# Shaping a nanobody against archaeal adenosylmethionine decarboxylase

The target is an archaeal adenosylmethionine decarboxylase, an enzyme of polyamine synthesis. The site comprises a helical face and the loops beside it.

Target sequence: MKIKKLHGLGNHLMLDGYSEAEIHNTMFIENILMGIVKQVKMNAISKPLVINHTADDNLESGITGVIILAESSITIHTYPNKKWFTLDIYSCNEFDIGSAINFLVDKLKVTKYKKQIIMRGEDI

Starting nanobody: QVQLVESGGGLVQPGGSLRLSCVDSRSTFKYYFMNWYRQAPGKERELVAALLSENFTDYADSVKGRFTISRDNAKNTVYLQMRDLKPEDTAVYYCNLESIFRGGDNPWGQGTQVTVSS

Folding the sequences together gives this model.
């Protein structure tokens, strides 16, 4: 059996869940993004971009945050009026997924979540 | 030019307390972790405590519950409060600012000696 060619070894963590934290607060979300950077032992190549969006439907209002790392990207979308968030960590390098989840569950005060972990970069 | 100055080290008996201070002469805090490291003779330097914000702190397992990192923004000073000190805490303690950015300047202090001895 031939081993498939890899274009890169990329793990993609997707974490969706309910949060009791202050996920409406842009400074708090900025701190979450910076904290993940430390947990995964990487470095940012740009300032975090964190934007609060107020929608006509208040249930769709929330924060979109992104931070670009040399080897990765991290995004979060929050919906404070639903107490809901979705978060993505995609990295070209291995990272400690368990530590990242433990950090997020603690700092976001997560009450329930679903995780998906997908390896990317295998040749098609 | 960033310069970090540690102080507060010294000789203390087991069970005692010390508070280390680290002053940042240029007052630059955003996008930095404020760290305390230590290095005992013959050992590698290890992270003791990290601070991003008032509610974002982390500690080495060996010091949890005994050490507290904090910051006074008005004085541009980071503190490491050490309680219930043990002989294994003996080391040179360094403060460090760690940029989140690749290629960022990550200045170190010169270190302050902590000695825990009977």
């Amino acid at each position: 059996m031939k081993i498939k060619k890899l274009h890169g070894l990329g793990n993609h963590l997707m974490l969706d869940g309910y949060s009791e934290a202050e996920i409406h607060n842009t400074m708090f979300i900025e701190n979450i993004l910076m904290g993940i950077v430390k947990q995964v032992k990487m470095n940012a190549i740009s300032k975090p971009l964190v934007i609060n969006h107020t929608a006509d439907d208040n249930l769709e209002s929330g924060i979109t945050g992104v931070i670009i790392l040399a080897e990765s990207s991290i995004t979060i979308h929050t919906y404070p009026n639903k107490k809901w968030f979705t978060l993505d960590i995609y990295s070209c390098n291995e990272f400690d997924i368990g530590s990242a989840i433990n950090f997020l569950v603690d700092k976001l005060k997560v009450t329930k979540y679903k995780k998906q972990i997908i390896m990317r970069g295998e040749d098609i | 030019q960033v310069q970090l100055v540690e102080s507060g080290g010294g000789l203390v008996q087991p069970g005692g307390s010390l508070r280390l201070s680290c002053v940042d002469s240029r007052s630059t805090f955003k996008y930095y972790f404020m760290n305390w490291y230590r290095q005992a003779p013959g050992k590698e330097r290890e992270l003791v405590a990290a601070l991003l914000s008032e509610n974002f702190t982390d500690y080495a397992d060996s010091v949890k519950g005994r050490f507290t990192i904090s910051r006074d923004n008005a004085k541009n000073t980071v503190y490491l409060q050490m309680r219930d000190l043990k002989p294994e805490d003996t080391a040179v303690y360094y403060c460090n600012l760690e940029s989140i950015f690749r290629g960022g300047d990550n200045p170190w202090g010169q270190g302050t000696q902590v000695t825990v001895s009977s």

All structures and binding changes here come from a predictive model and its scoring of the interface, with nothing measured experimentally. Each step mutates the template, meaning the best design so far. Residues are numbered sequentially along each chain, without an antibody scheme.

## F101Y

In CDR3, F101 rests against the target's A44, S46 and K47. Tyrosine is disfavored by the calculation and is dropped. Binder N35 gains a hydrogen bond to target K38, but the ring leaves K47, perhaps to accommodate its hydroxyl.

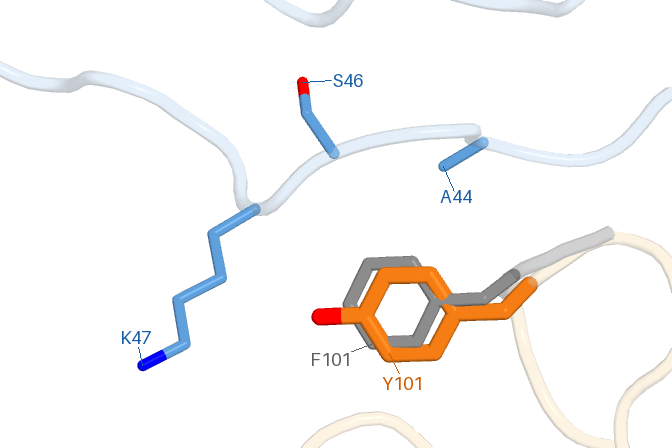
F101Y, with the old side chain gray, the new one orange and target A44, S46 and K47 blue. In every panel, a dashed line is a polar contact in that particular model; only those that persist from model to model count as bonds in the text.

## F33W

F33 in CDR1 lies against target K38. Tryptophan leaves predicted binding about the same, so the template stands. The larger ring also reaches target G35, a gain possibly offset by binder Y31 losing its hydrogen bond to target E30.

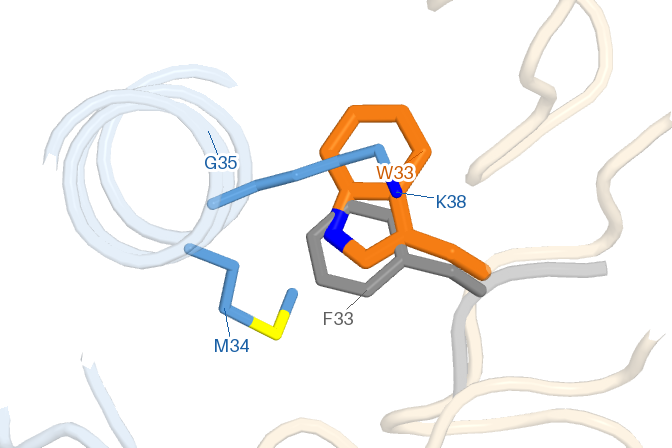
F33W beside target M34, G35 and K38.

## E98Q/I100G/R102I

In CDR3, E98 forms a salt bridge with target K38, while I100 and R102 pair backbone to backbone with target A44. Predicted affinity is far lower, and the variant is discarded. No reliable pose emerges. Lost charge pairing and a looser loop are plausible causes, but cannot be separated.

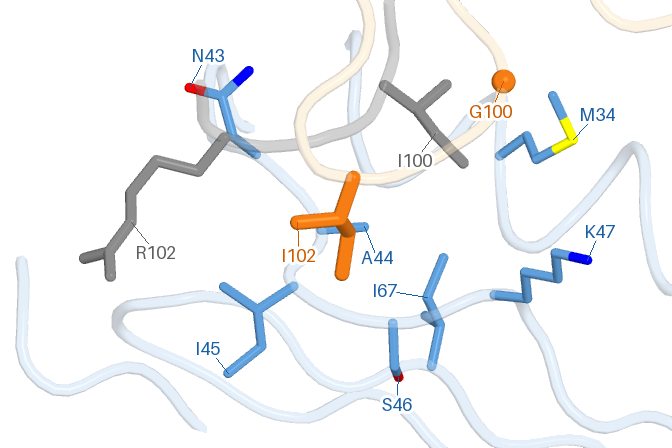
R102I and I100G overlaid on the earlier pose, near target M34, A44 and I45.

## Y31F/E98H/R102K

Y31 in CDR1 hydrogen-bonds to target E30, E98 pairs with target K38, and R102 meets target A44, I45 and A70. The combination is inferior by the score and is not kept. F31 preserves the ring's packing without the hydrogen bond, H98 only grazes K38, and K102 shifts to target N43. Any of the lost polar links could be responsible.

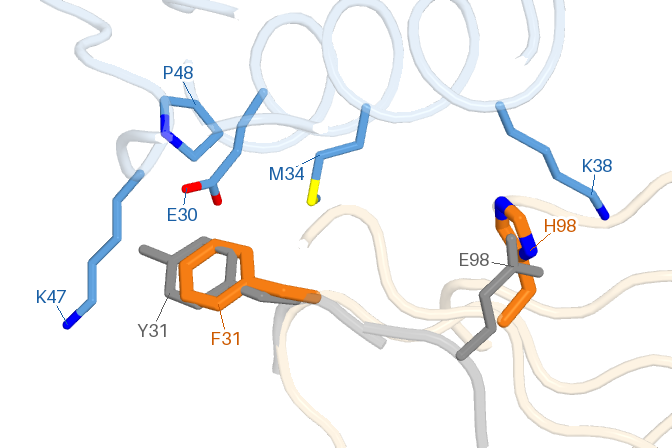
Y31F and E98H with target E30, M34 and K38.

## K30R

K30 in CDR1 scarcely reaches target E30. Arginine is predicted to boost binding and enters the template. It forms a salt bridge with E30, probably because its longer, broader cationic group meets the carboxylate more easily. Binder F56 meanwhile loses contact with target F28.

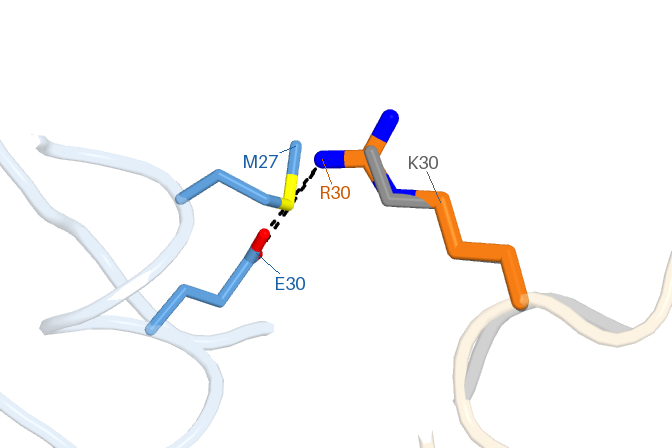
K30R beside target M27 and E30.

## D58L

D58 in CDR2 has no lasting contact with the target. The calculation favors leucine, which is carried forward. L58 settles against target K38 and F103, and binder N35 gains a hydrogen bond to K38. A nonpolar side chain likely suits the aromatic ring and the lysine's hydrocarbon stem.

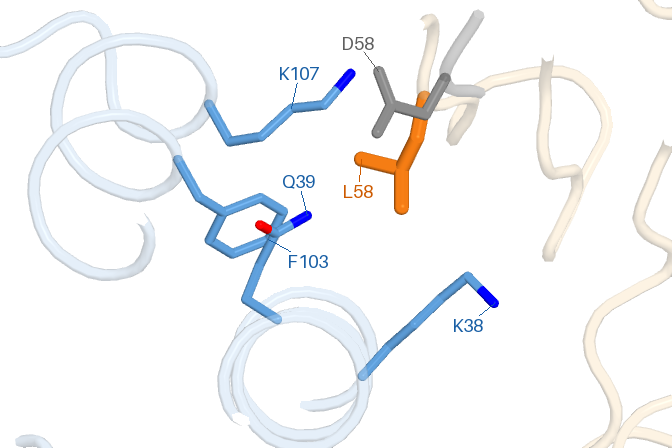
D58L among target K38, Q39, F103 and K107.

## Y31W/F33Q/F101T

Y31 covers target M34, K47 and P48, F33 touches target M34 and K38, and F101 lines the target loop around S46. Replacing all three is expected to hurt greatly, and the template stays. The variant cannot be placed with confidence, which suggests that these rings matter collectively without identifying a culprit.

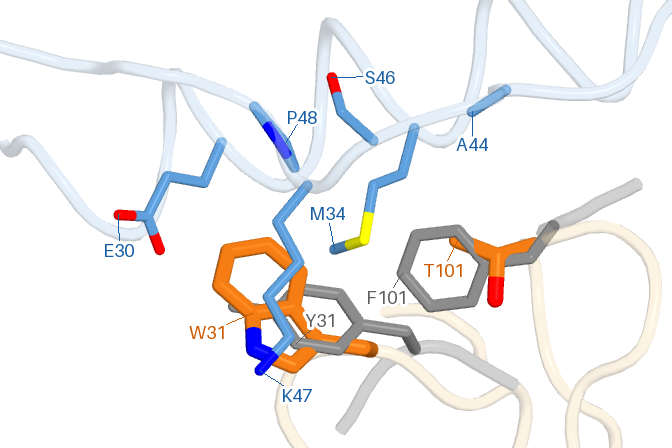
Y31W and F101T with target M34, S46, K47 and P48.

## R102P

R102 bonds through its backbone to target A44 and leans on target I45 and A70. Proline is predicted to diminish binding and is set aside. It touches only target N43, although binder L47 now reaches target K38. Proline lacks an amide hydrogen and constrains the chain, which probably prevents the backbone pairing.

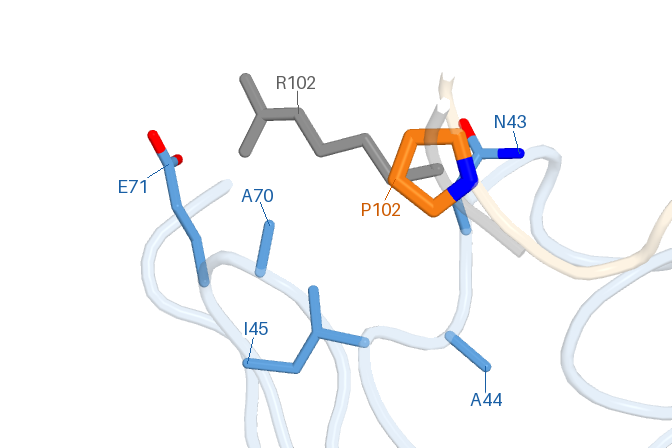
R102P near target N43, A44, I45 and A70.

## F33Y

F33 sits against target M34 and K38. Tyrosine is roughly equivalent by the score and is not adopted at this step. It adds a hydrogen bond to the backbone of target M34. Losses elsewhere may cancel this: binder R30 no longer bonds to target N31, and binder R102 leaves target I45.

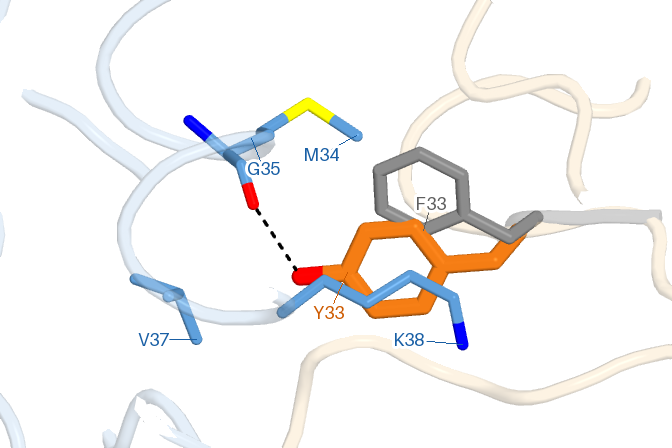
F33Y beside target M34, G35, V37 and K38.

## S99A/I100T/R102G

In CDR3, S99 brushes target N43, I100 contacts target M34 and A44, and R102 contacts target A44, I45 and A70. Predicted affinity hardly moves, and the template is retained. A99 makes no steady contact and T100 keeps only M34, but G102 preserves its backbone bond to A44. The backbone at 102 may therefore matter more than the side chain, though new hydrogen bonds from binder Y31 to target E30 and K47 could be compensating.

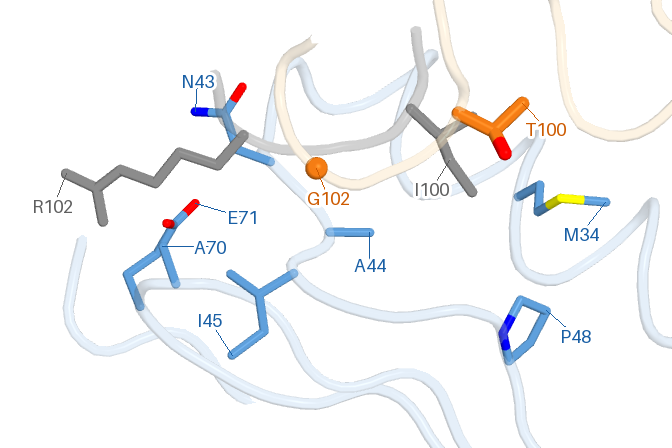
I100T and R102G with target M34, A44, I45 and A70.

## Y31M

Y31 spans target M34, K47 and P48. Methionine is strongly disfavored by the calculation and is rejected. With no dependable pose, the reason can only be inferred: a flexible chain probably cannot replace a broad, rigid ring.

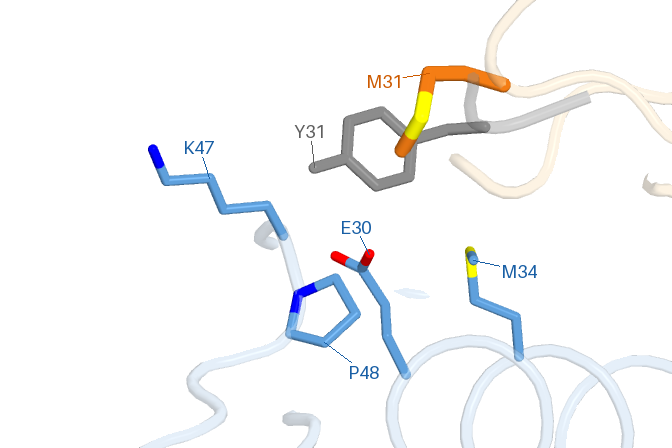
Y31M near target E30, M34, K47 and P48.

## F56W

F56 in CDR2 nestles among target N31, I32, F103 and K107. Tryptophan is far inferior by the score, so phenylalanine remains. W56 exchanges target F103 for F28, and binder R102 loses target I45. The indole may be too bulky, although these modest shifts do not fully explain so large a drop.

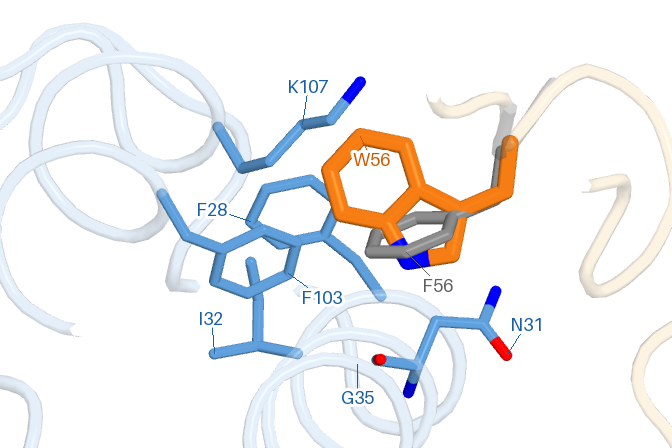
F56W among target F28, N31, I32, F103 and K107.

## N35A

N35 in CDR1 hydrogen-bonds to target K38. Alanine is predicted to diminish binding sharply and is not kept. That bond disappears, as do binder R102's contacts with target A44, I45 and A70. The asparagine may thus help seat CDR3 as well as hold the lysine.

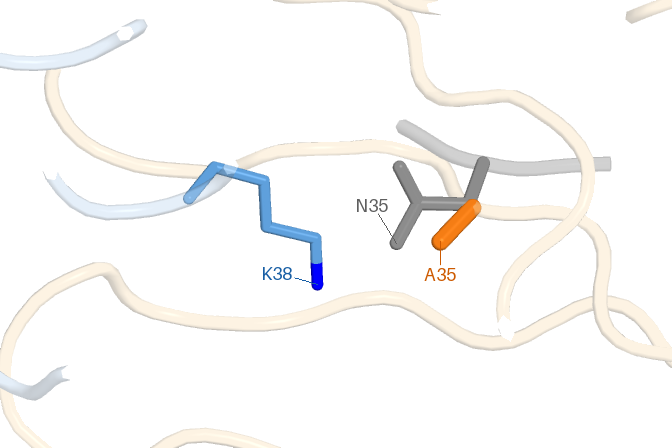
N35A beside target K38.

## R30V

R30 pairs with target E30, hydrogen-bonds to target N31 and touches target M27. Predicted affinity is lower with valine, so arginine stays. V30 makes no stable contact, presumably lacking both reach and charge, and a regained bond from binder Y31 to E30 does not make up the difference.

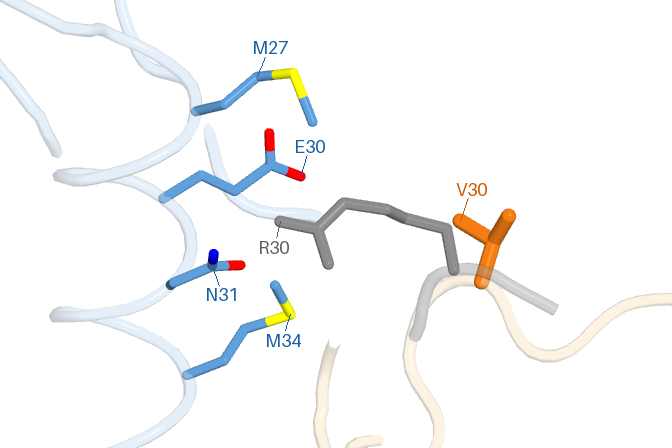
R30V near target M27, E30 and N31.

## A50S/S53D/I100F

In CDR2, A50 touches target K38 and S53 skims target N31, while I100 in CDR3 engages target M34 and A44. Together the mutations are expected to hurt, and none is kept. S50 and D53 hydrogen-bond to K38 and N31, respectively, and F100 extends to target V37, P48 and I67. However, position 100 loses its backbone bond, and binder Y31 and R102 lose packing, so the added contacts may displace more useful ones.

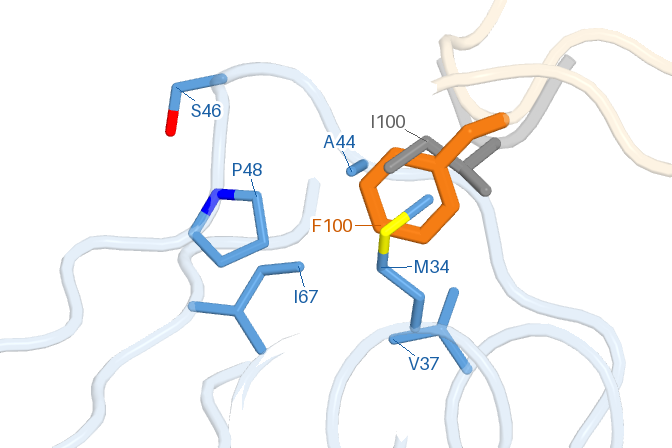
I100F among target M34, V37, A44, P48 and I67.

## L52F

L52 in CDR2 lies on target N31 and M34. The calculation disfavors phenylalanine, leaving the template unchanged. The ring adds target G35, and binder Y31 engages target E30, while binder R102 loses target I45. These contacts offer no clear explanation.

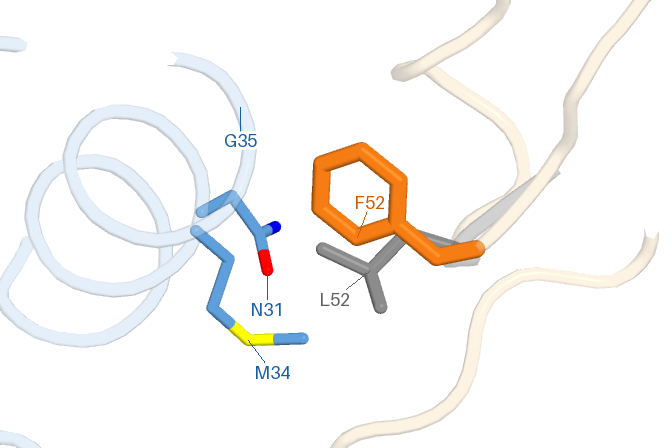
L52F against target N31, M34 and G35.

## N35Y

Binder N35 holds target K38 by a hydrogen bond. With tyrosine, predicted affinity is much lower, and the mutation is discarded. No trustworthy pose results. Since alanine also fares badly, the position seems to need a side chain both compact and polar.

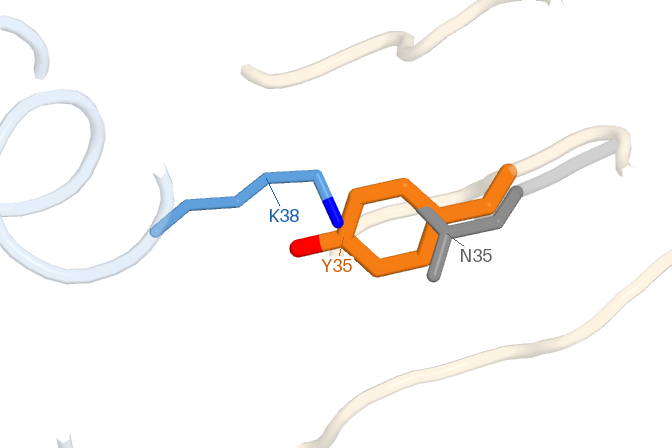
N35Y overlaid on the earlier pose, beside target K38.

## F29D/F33Y/M34K

In the binder's CDR1, F29 and M34 make no steady target contact, while F33 touches the target's M34 and K38. This combination is superior by the score and becomes the template. Y33 hydrogen-bonds to the backbone of target M34, while target E30 gains packing from binder R30 and a hydrogen bond from binder Y31. D29 and K34 remain out of contact. Because F33Y alone is neutral, one or both may help indirectly by adjusting the loop, but no single mutation can be credited.

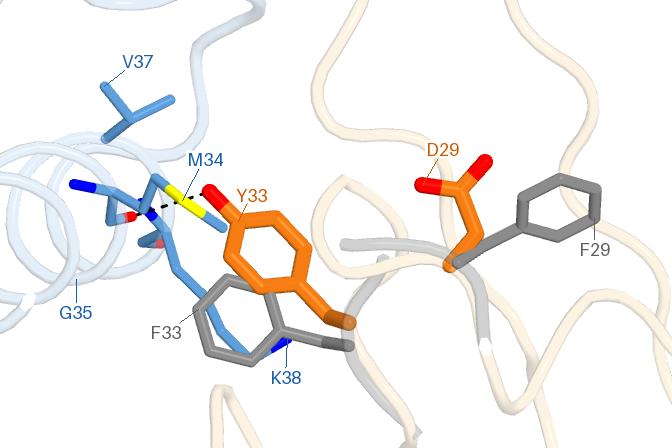
F33Y and F29D with target M34, G35, V37 and K38.

## The design carrying F29D/K30R/F33Y/M34K/D58L

The best design overall is far superior to the starting nanobody by the score, and its interface is predicted with confidence.

Final sequence: QVQLVESGGGLVQPGGSLRLSCVDSRSTDRYYYKNWYRQAPGKERELVAALLSENFTLYADSVKGRFTISRDNAKNTVYLQMRDLKPEDTAVYYCNLESIFRGGDNPWGQGTQVTVSS

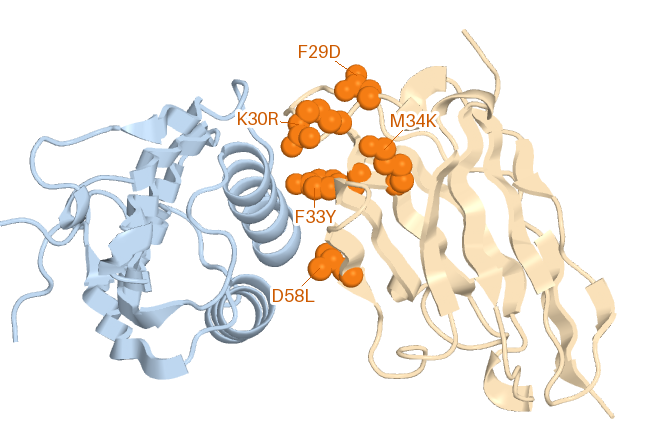
The final complex, with the target pale blue, the binder pale orange and side chains that differ from the start as orange spheres.

The predictions favor a binder that surrounds target K38, with N35 and E98 as polar partners and Y33, A50 and L58 providing packing. They also favor arginine at binder position 30 to reach target E30, and tyrosine at 31 across target M34, K47 and P48. Tyrosine at 33 shows a benefit only in company with D29 and K34.

In CDR2, the preferred fit to the target's helices comes from leucine at 52 and phenylalanine at 56. In CDR3, phenylalanine is preferred to tyrosine at 101, and position 102 appears chiefly to need a backbone that pairs with target A44.

The calculations argue against larger side chains at binder positions 52 and 56, proline at 102, loss of the ring at 31, a short nonpolar residue at 30, and either trimming or greatly enlarging N35. Extra contacts alone do not reliably raise predicted affinity.